# Substitutions in a minibinder against a Haloarculaceae site-specific integrase

The target is a site-specific integrase from Haloarculaceae, possibly a single domain of it.

Target sequence: MTQDLEPIAPQKAVDLYLAQREDDASERTVQAHKYRLKHFVRWCGQEDLTNLNNLTGRRLYEYRLWRKDDGDLNPVSLRTQLSTLRAFVRFCASIDAIESGTHEEVLLPTLDANDDGKDEMLDAERAEKKG

Starting binder: NKKKKRKRKELEEIEEMIQHLESALADLAEYLKDLRKAIKKSKNKKQIEEELEEYEEEYREFLRLLRYYRRKKEKLEQQ

Predicted complex (target, then binder):
Amino acid sequence: MTQDLEPIAPQKAVDLYLAQREDDASERTVQAHKYRLKHFVRWCGQEDLTNLNNLTGRRLYEYRLWRKDDGDLNPVSLRTQLSTLRAFVRFCASIDAIESGTHEEVLLPTLDANDDGKDEMLDAERAEKKG
Amino acid sequence: NKKKKRKRKELEEIEEMIQHLESALADLAEYLKDLRKAIKKSKNKKQIEEELEEYEEEYREFLRLLRYYRRKKEKLEQQ
């Protein structure tokens, strides 16, 4: 099962993504996604990733590690930026720039409460469901 | 003393997490609103539906964590 991919540079793909997002999202949302994706384009430049056809799940995990250190990001901020990246990668598949399904390989960091608090949260959520 | 400084430091960390979660939830709420509008107009409903489901789940996770940290803050302040 071979997908024919269309070459595209990272910044060009981001420009296309934001143009589509301008049609279906507020200006505030578009600016937030633009800001978050600037970091991904910068990383691509540092890694000489000039064609998104070469973007893989392994490379996406490397980006996650790099971005955490690069921005000294708390887990919520990192997960927010990776969620935006996931939406971008999904868009890239829709224009045949990246293999379909690659967005699922953008792994989001787990945002656990500590283990000591898990049962307490679950009990409260169960009570809300029954009520 | 040492116990009071540990408690104060833990409380500061909890407050920072609450601030991050509140900010992220506000951003998610705005984006979810945008996606719900877009789904009514879009030719690509399936793609928007997938995004909507993912971000609704993200919103629920952040809200669950916010409730956890707010309760943790209350318990710590009552000591």

All structures and outcomes here are computed rather than measured, and real binding may differ.

## 1. Binder Leu21 and Tyr68

With arginine in place of Leu21 and phenylalanine in place of Tyr68, predicted affinity decreases sharply. Originally, Leu21 rests against target Val76, and Tyr68 against target Ala113 and Gly117. The mutant cannot be placed reliably. A charge beside valine may be the larger disturbance, but neither substitution is tested alone.

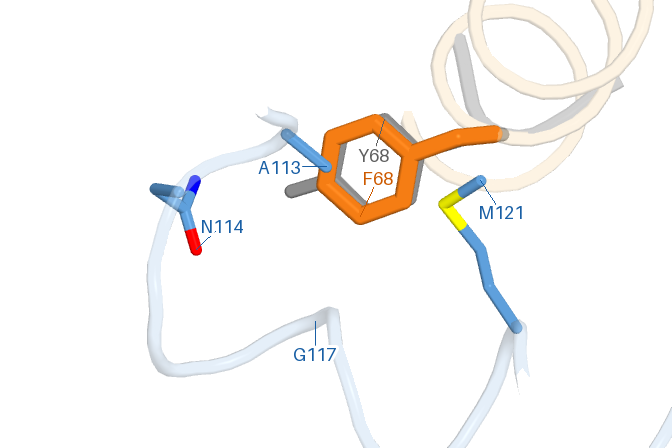
Phenylalanine (orange) in place of Tyr68 (gray), overlaid on the earlier pose, with target Ala113, Asn114, Gly117 and Met121 (blue). Here and below, any dashes link polar atoms that lie close in one sampled model; the text counts only contacts that most of the models share.

## 2. Binder Ala24 and Phe62

Glutamine in place of Ala24, with alanine in place of Phe62, makes the modelled interaction much weaker. Ala24 only grazes target Val76 and Thr80, while Phe62 lies against target Val76, Arg79 and Leu111. No dependable pose emerges; losing the ring and crowding the alanine site are both plausible causes.

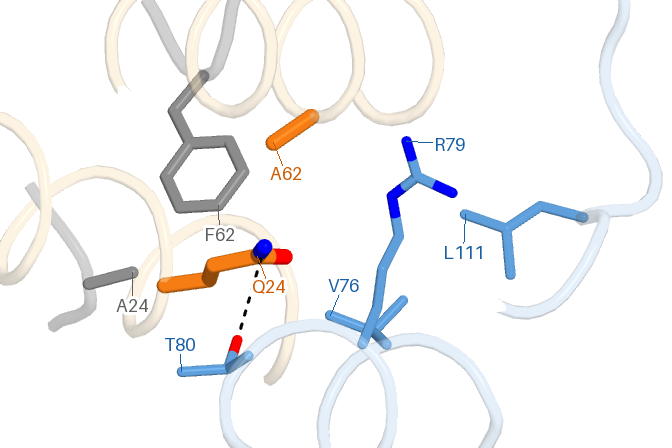
Alanine in place of Phe62 and glutamine in place of Ala24, with target Val76, Arg79, Thr80 and Leu111.

## 3. Binder His20 and Glu54

The modelled interface deteriorates with aspartate in place of His20 and glycine in place of Glu54. His20 hydrogen-bonds to target Asn74 and touches target Val76; Glu54 pairs with target Arg90. The mutant's placement is uncertain, but glycine cannot keep that salt bridge and tends to destabilize helices.

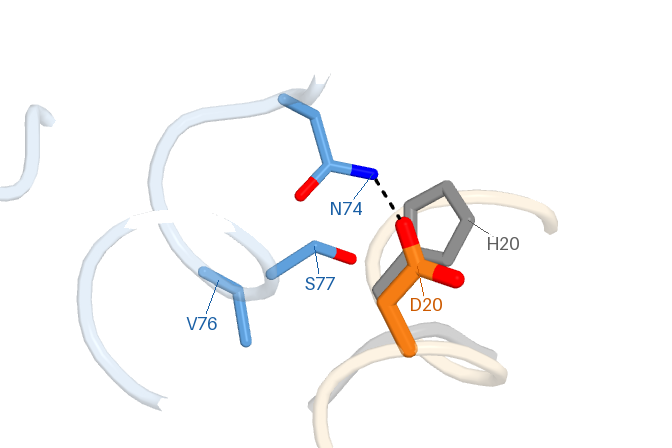
Aspartate in place of His20, with target Asn74, Val76 and Ser77.

## 4. Binder Asp34 and Glu58

A mutant with valine in place of Asp34 and arginine in place of Glu58 is far inferior by the score. Asp34 hydrogen-bonds to target Ser26 and Thr29, which valine's side chain cannot do. Glu58 pairs with target Arg79, which arginine would probably repel. Without a trustworthy pose, both explanations remain tentative.

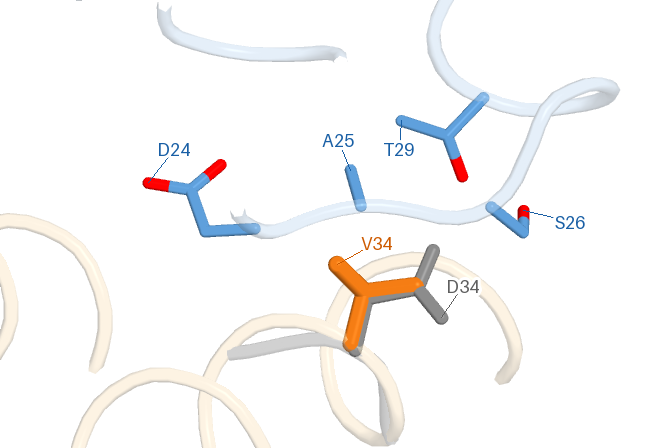
Valine in place of Asp34, overlaid on the earlier pose, with target Asp24, Ala25, Ser26 and Thr29.

## 5. Binder Glu58

Tryptophan in place of Glu58 decreases predicted affinity. The salt bridge to target Arg79 and hydrogen bond to target Ser83 give way to packing against target Ser83 and Leu108, and binder Ala38 loses touch with target Asp24. Bulk apparently compensates poorly for the polar contacts.

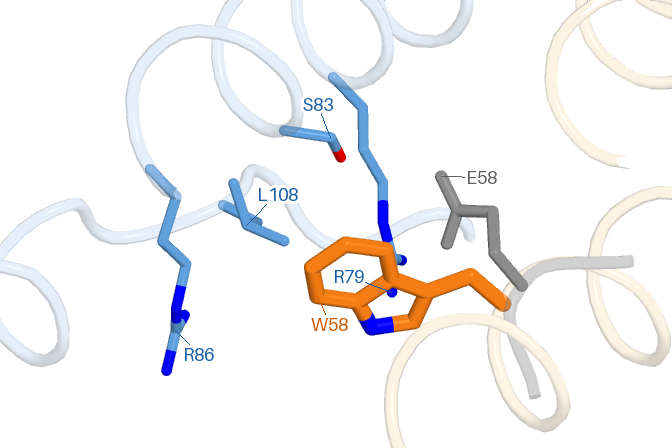
Tryptophan in place of Glu58, with target Arg79, Ser83, Arg86 and Leu108.

## 6. Binder Ala38

With methionine in place of Ala38, the modelled interaction gets much stronger. On the binder's first helix, alanine reaches only target Asp24, whereas methionine also lies against target Arg21. Binder Lys41 gains a salt bridge to that aspartate. The long, flexible side chain probably fills unused space, and this mutant becomes the current lead.

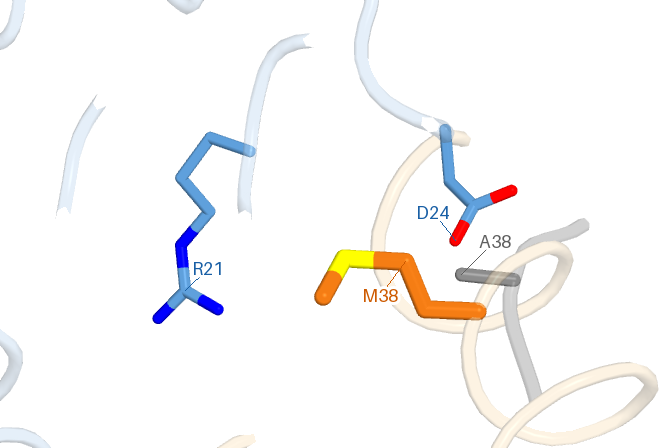
Methionine in place of Ala38, with target Arg21 and Asp24.

## 7. Binder Phe62

Tryptophan in place of Phe62 makes the modelled interface deteriorate markedly. The larger ring still meets target Val76, Arg79 and Leu111, but the binder shifts and its Asp34 loses a hydrogen bond to target Ser26. The site seems to have little room beyond phenylalanine.

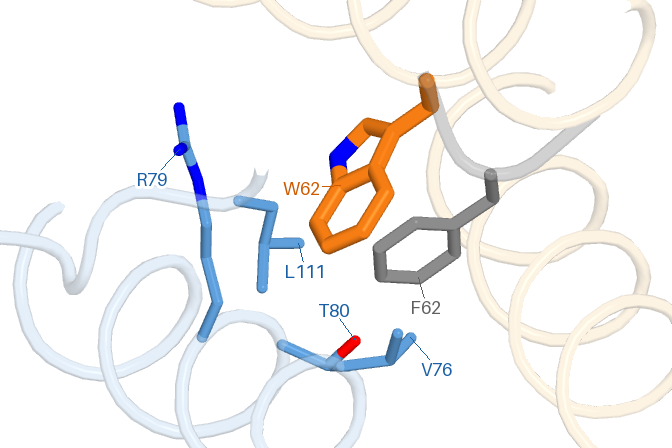
Tryptophan in place of Phe62, with target Val76, Arg79, Thr80 and Leu111.

## 8. Binder Asp34 and Glu51

Predicted affinity decreases steeply with glutamate in place of Asp34 and arginine in place of Glu51. The mutant has no reliable pose. Lengthening Asp34 could disturb its hydrogen bonds to target Ser26 and Thr29, while reversing the charge of Glu51 could turn its salt bridge with target Arg21 into repulsion.

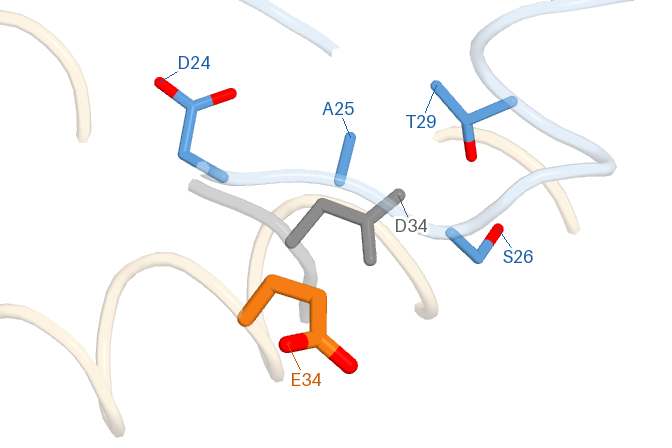
Glutamate in place of Asp34, with target Asp24, Ala25, Ser26 and Thr29.

## 9. Binder Lys72

Glutamate in place of Lys72 leaves predicted affinity essentially unchanged. Neither side chain, late in the second helix, makes a persistent contact with the target, which probably explains the tolerance. The current lead keeps lysine.

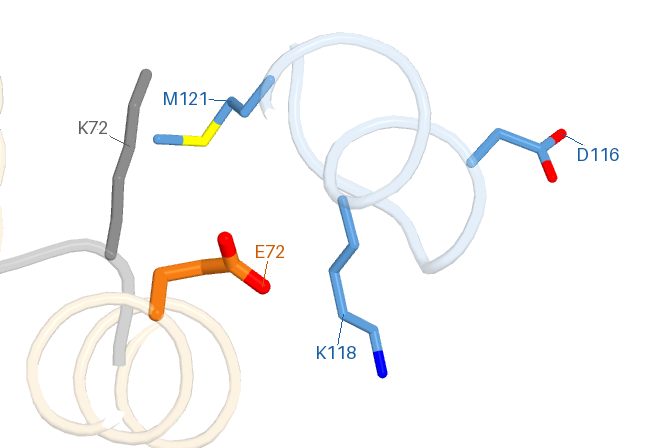
Glutamate in place of Lys72, with target Asp116, Lys118 and Met121.

## 10. Binder Glu58

With histidine in place of Glu58, the mutant is about level with the current lead. Histidine hydrogen-bonds to target Arg79, replacing the salt bridge, but gives up the bond to target Ser83. Binder Asp27 also loses its pairing with target Arg28. Given the tryptophan result, a polar link to this arginine may matter more than charge itself. Glutamate is retained.

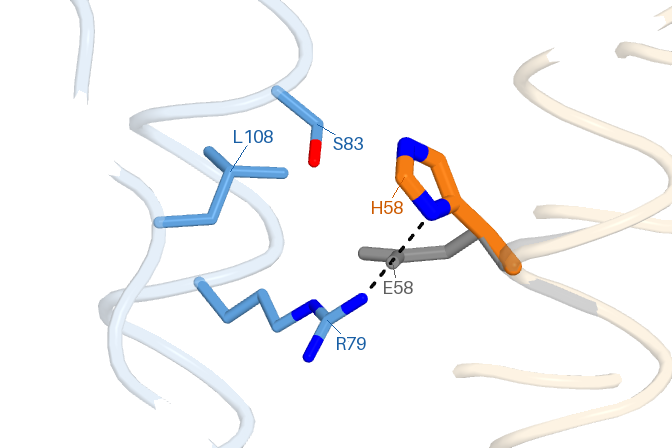
Histidine in place of Glu58, with target Arg79, Ser83 and Leu108.

## 11. Binder Lys37

The modelled interaction gets weaker with glutamate in place of Lys37. Lysine brushes target Asp24, whereas glutamate has no lasting partner. Binder Lys41 loses its salt bridge to that aspartate, although binder Glu30 gains one to target Arg28. Added negative charge near the aspartate is the likely problem.

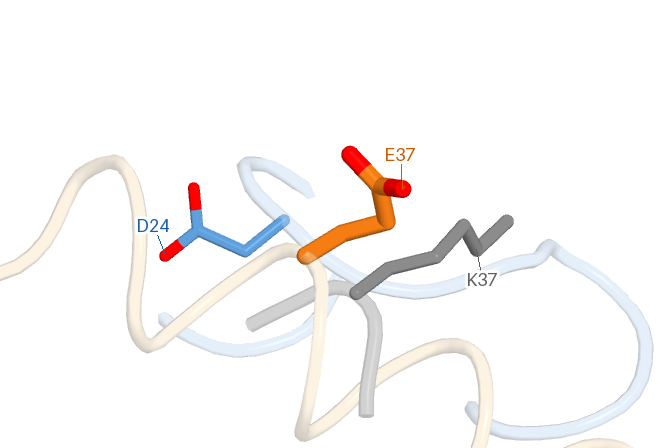
Glutamate in place of Lys37, with target Asp24.

## 12. Binder Asp27 and Leu65

Glutamine in place of Asp27, with valine in place of Leu65, increases predicted affinity. Position 27 exchanges salt bridges to target Arg28 and Arg36 for a hydrogen bond to the latter. Valine keeps leucine's packing against target Leu111 and Ala113. Binder Met17 now meets target Val76, while binder Glu61 loses its pairing with target Arg79. These contacts do not clearly explain the gain. Both substitutions enter the current lead.

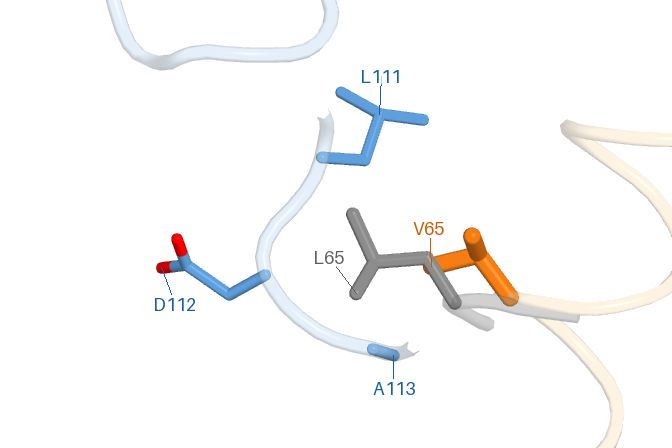
Valine in place of Leu65, with target Leu111, Asp112 and Ala113.

## 13. Binder Asp34 and Glu58

With glutamate in place of Asp34 and lysine in place of Glu58, the modelled interface deteriorates greatly. Glu34 hydrogen-bonds to target Ser26 and Thr29 but loses the serine's backbone. Lys58 still bonds to target Ser83 but cannot pair with target Arg79. Elsewhere, salt bridges rearrange and binder Met17 leaves target Val76. Either substitution could be responsible.

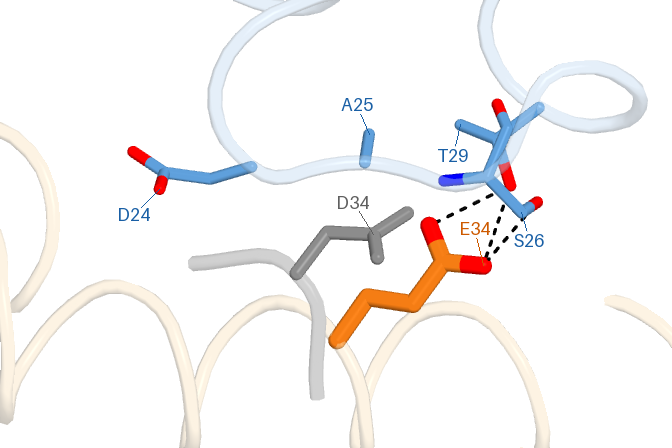
Glutamate in place of Asp34, with target Asp24, Ala25, Ser26 and Thr29.

## 14. Binder Arg6 and Lys37

Serine in place of Arg6 and tyrosine in place of Lys37 make no appreciable difference to predicted affinity. Position 6 has no regular target contact either way. Tyrosine packs against target Asp24, and binder Asp34 gains packing against target Ser26. Position 37 thus seems to tolerate a neutral residue better than an acid. Neither substitution is kept.

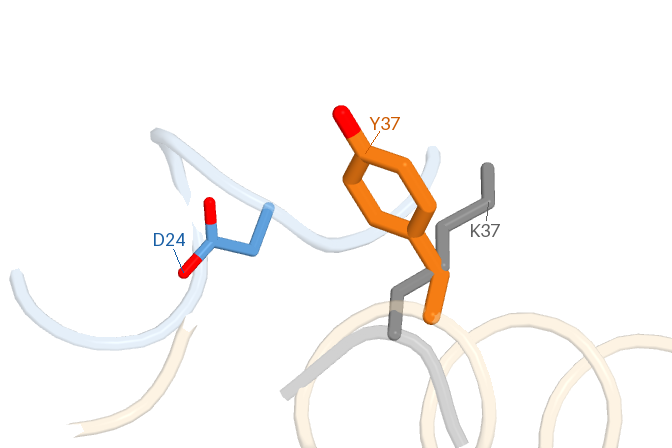
Tyrosine in place of Lys37, with target Asp24.

## 15. Binder His20 and Glu54

The mutant with asparagine in place of His20 and aspartate in place of Glu54 is superior by the score. Asn20 loses target Asn74 but stays against target Val76, and Asp54 preserves the salt bridge to target Arg90. Binder Met17 gains target Leu111 and binder Gln47 engages target Gln20 and Phe91, while binder Tyr68 leaves target Ala113. The smaller side chains may jointly allow closer seating, and both pass into the current lead.

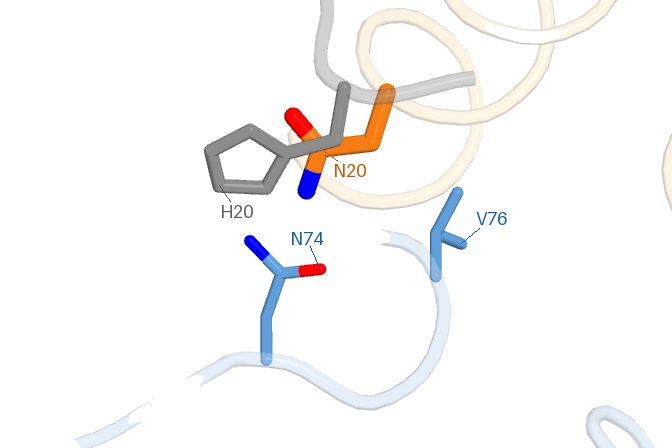
Asparagine in place of His20, with target Asn74 and Val76.

## 16. Binder Met17 and Ala24

Leucine in place of Met17, with glycine in place of Ala24, makes the modelled interaction weaker. Methionine lies against target Val76 and Leu111, whereas leucine merely skims the valine. Glycine loses alanine's light contacts, and binder Tyr69 loses its hydrogen bond to the backbone of target Leu111. Shorter reach, a looser helix or both may be responsible.

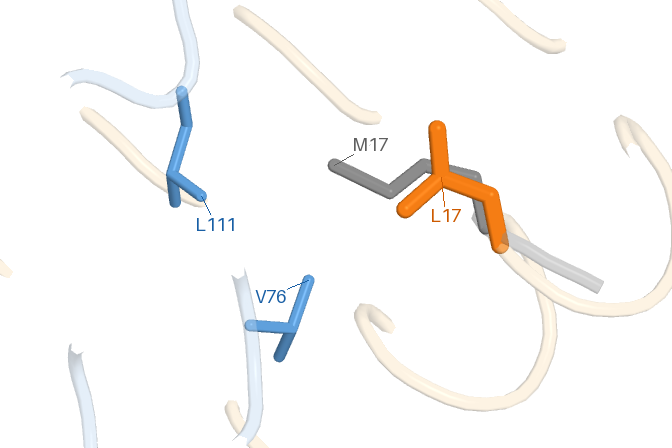
Leucine in place of Met17, with target Val76 and Leu111.

## What the predictions favor

The best design is mutant 15, which carries Asn20, Gln27, Met38, Asp54 and Val65 and has far higher predicted affinity than the starting binder.

Final binder: NKKKKRKRKELEEIEEMIQNLESALAQLAEYLKDLRKMIKKSKNKKQIEEELEDYEEEYREFLRVLRYYRRKKEKLEQQ

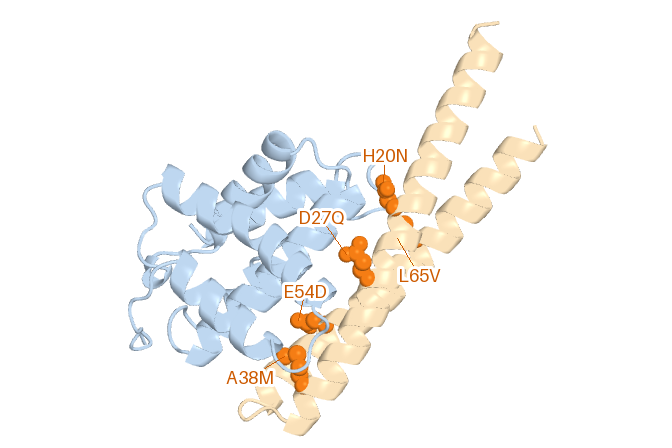
The final complex, with the target pale blue, the binder pale orange and the substituted side chains as orange spheres.

The predictions favor a long, flexible nonpolar residue at binder position 38, against target Gln20, Arg21 and Asp24; methionine here is the only gain traced to a single substitution. They also favor well-fitted nonpolar packing around target Val76 and Leu111, supplied by binder Met17, Leu21, Phe62 and Val65.

The target's arginines suit acidic or neutral polar partners: binder Glu51 for target Arg21, Asp54 for target Arg90, Gln27 for target Arg36, and glutamate or histidine at 58 for target Arg79. Binder Asp34 appears well sized for bonding to target Ser26 and Thr29, and binder Lys41 complements target Asp24.

The clearest things to avoid in the binder are tryptophan at 58 or 62 and glutamate at 37. Paired substitutions warn, less certainly, against positive charge at 21, 51 or 58, replacing Asp34, shrinking Phe62, and glycine within the helices.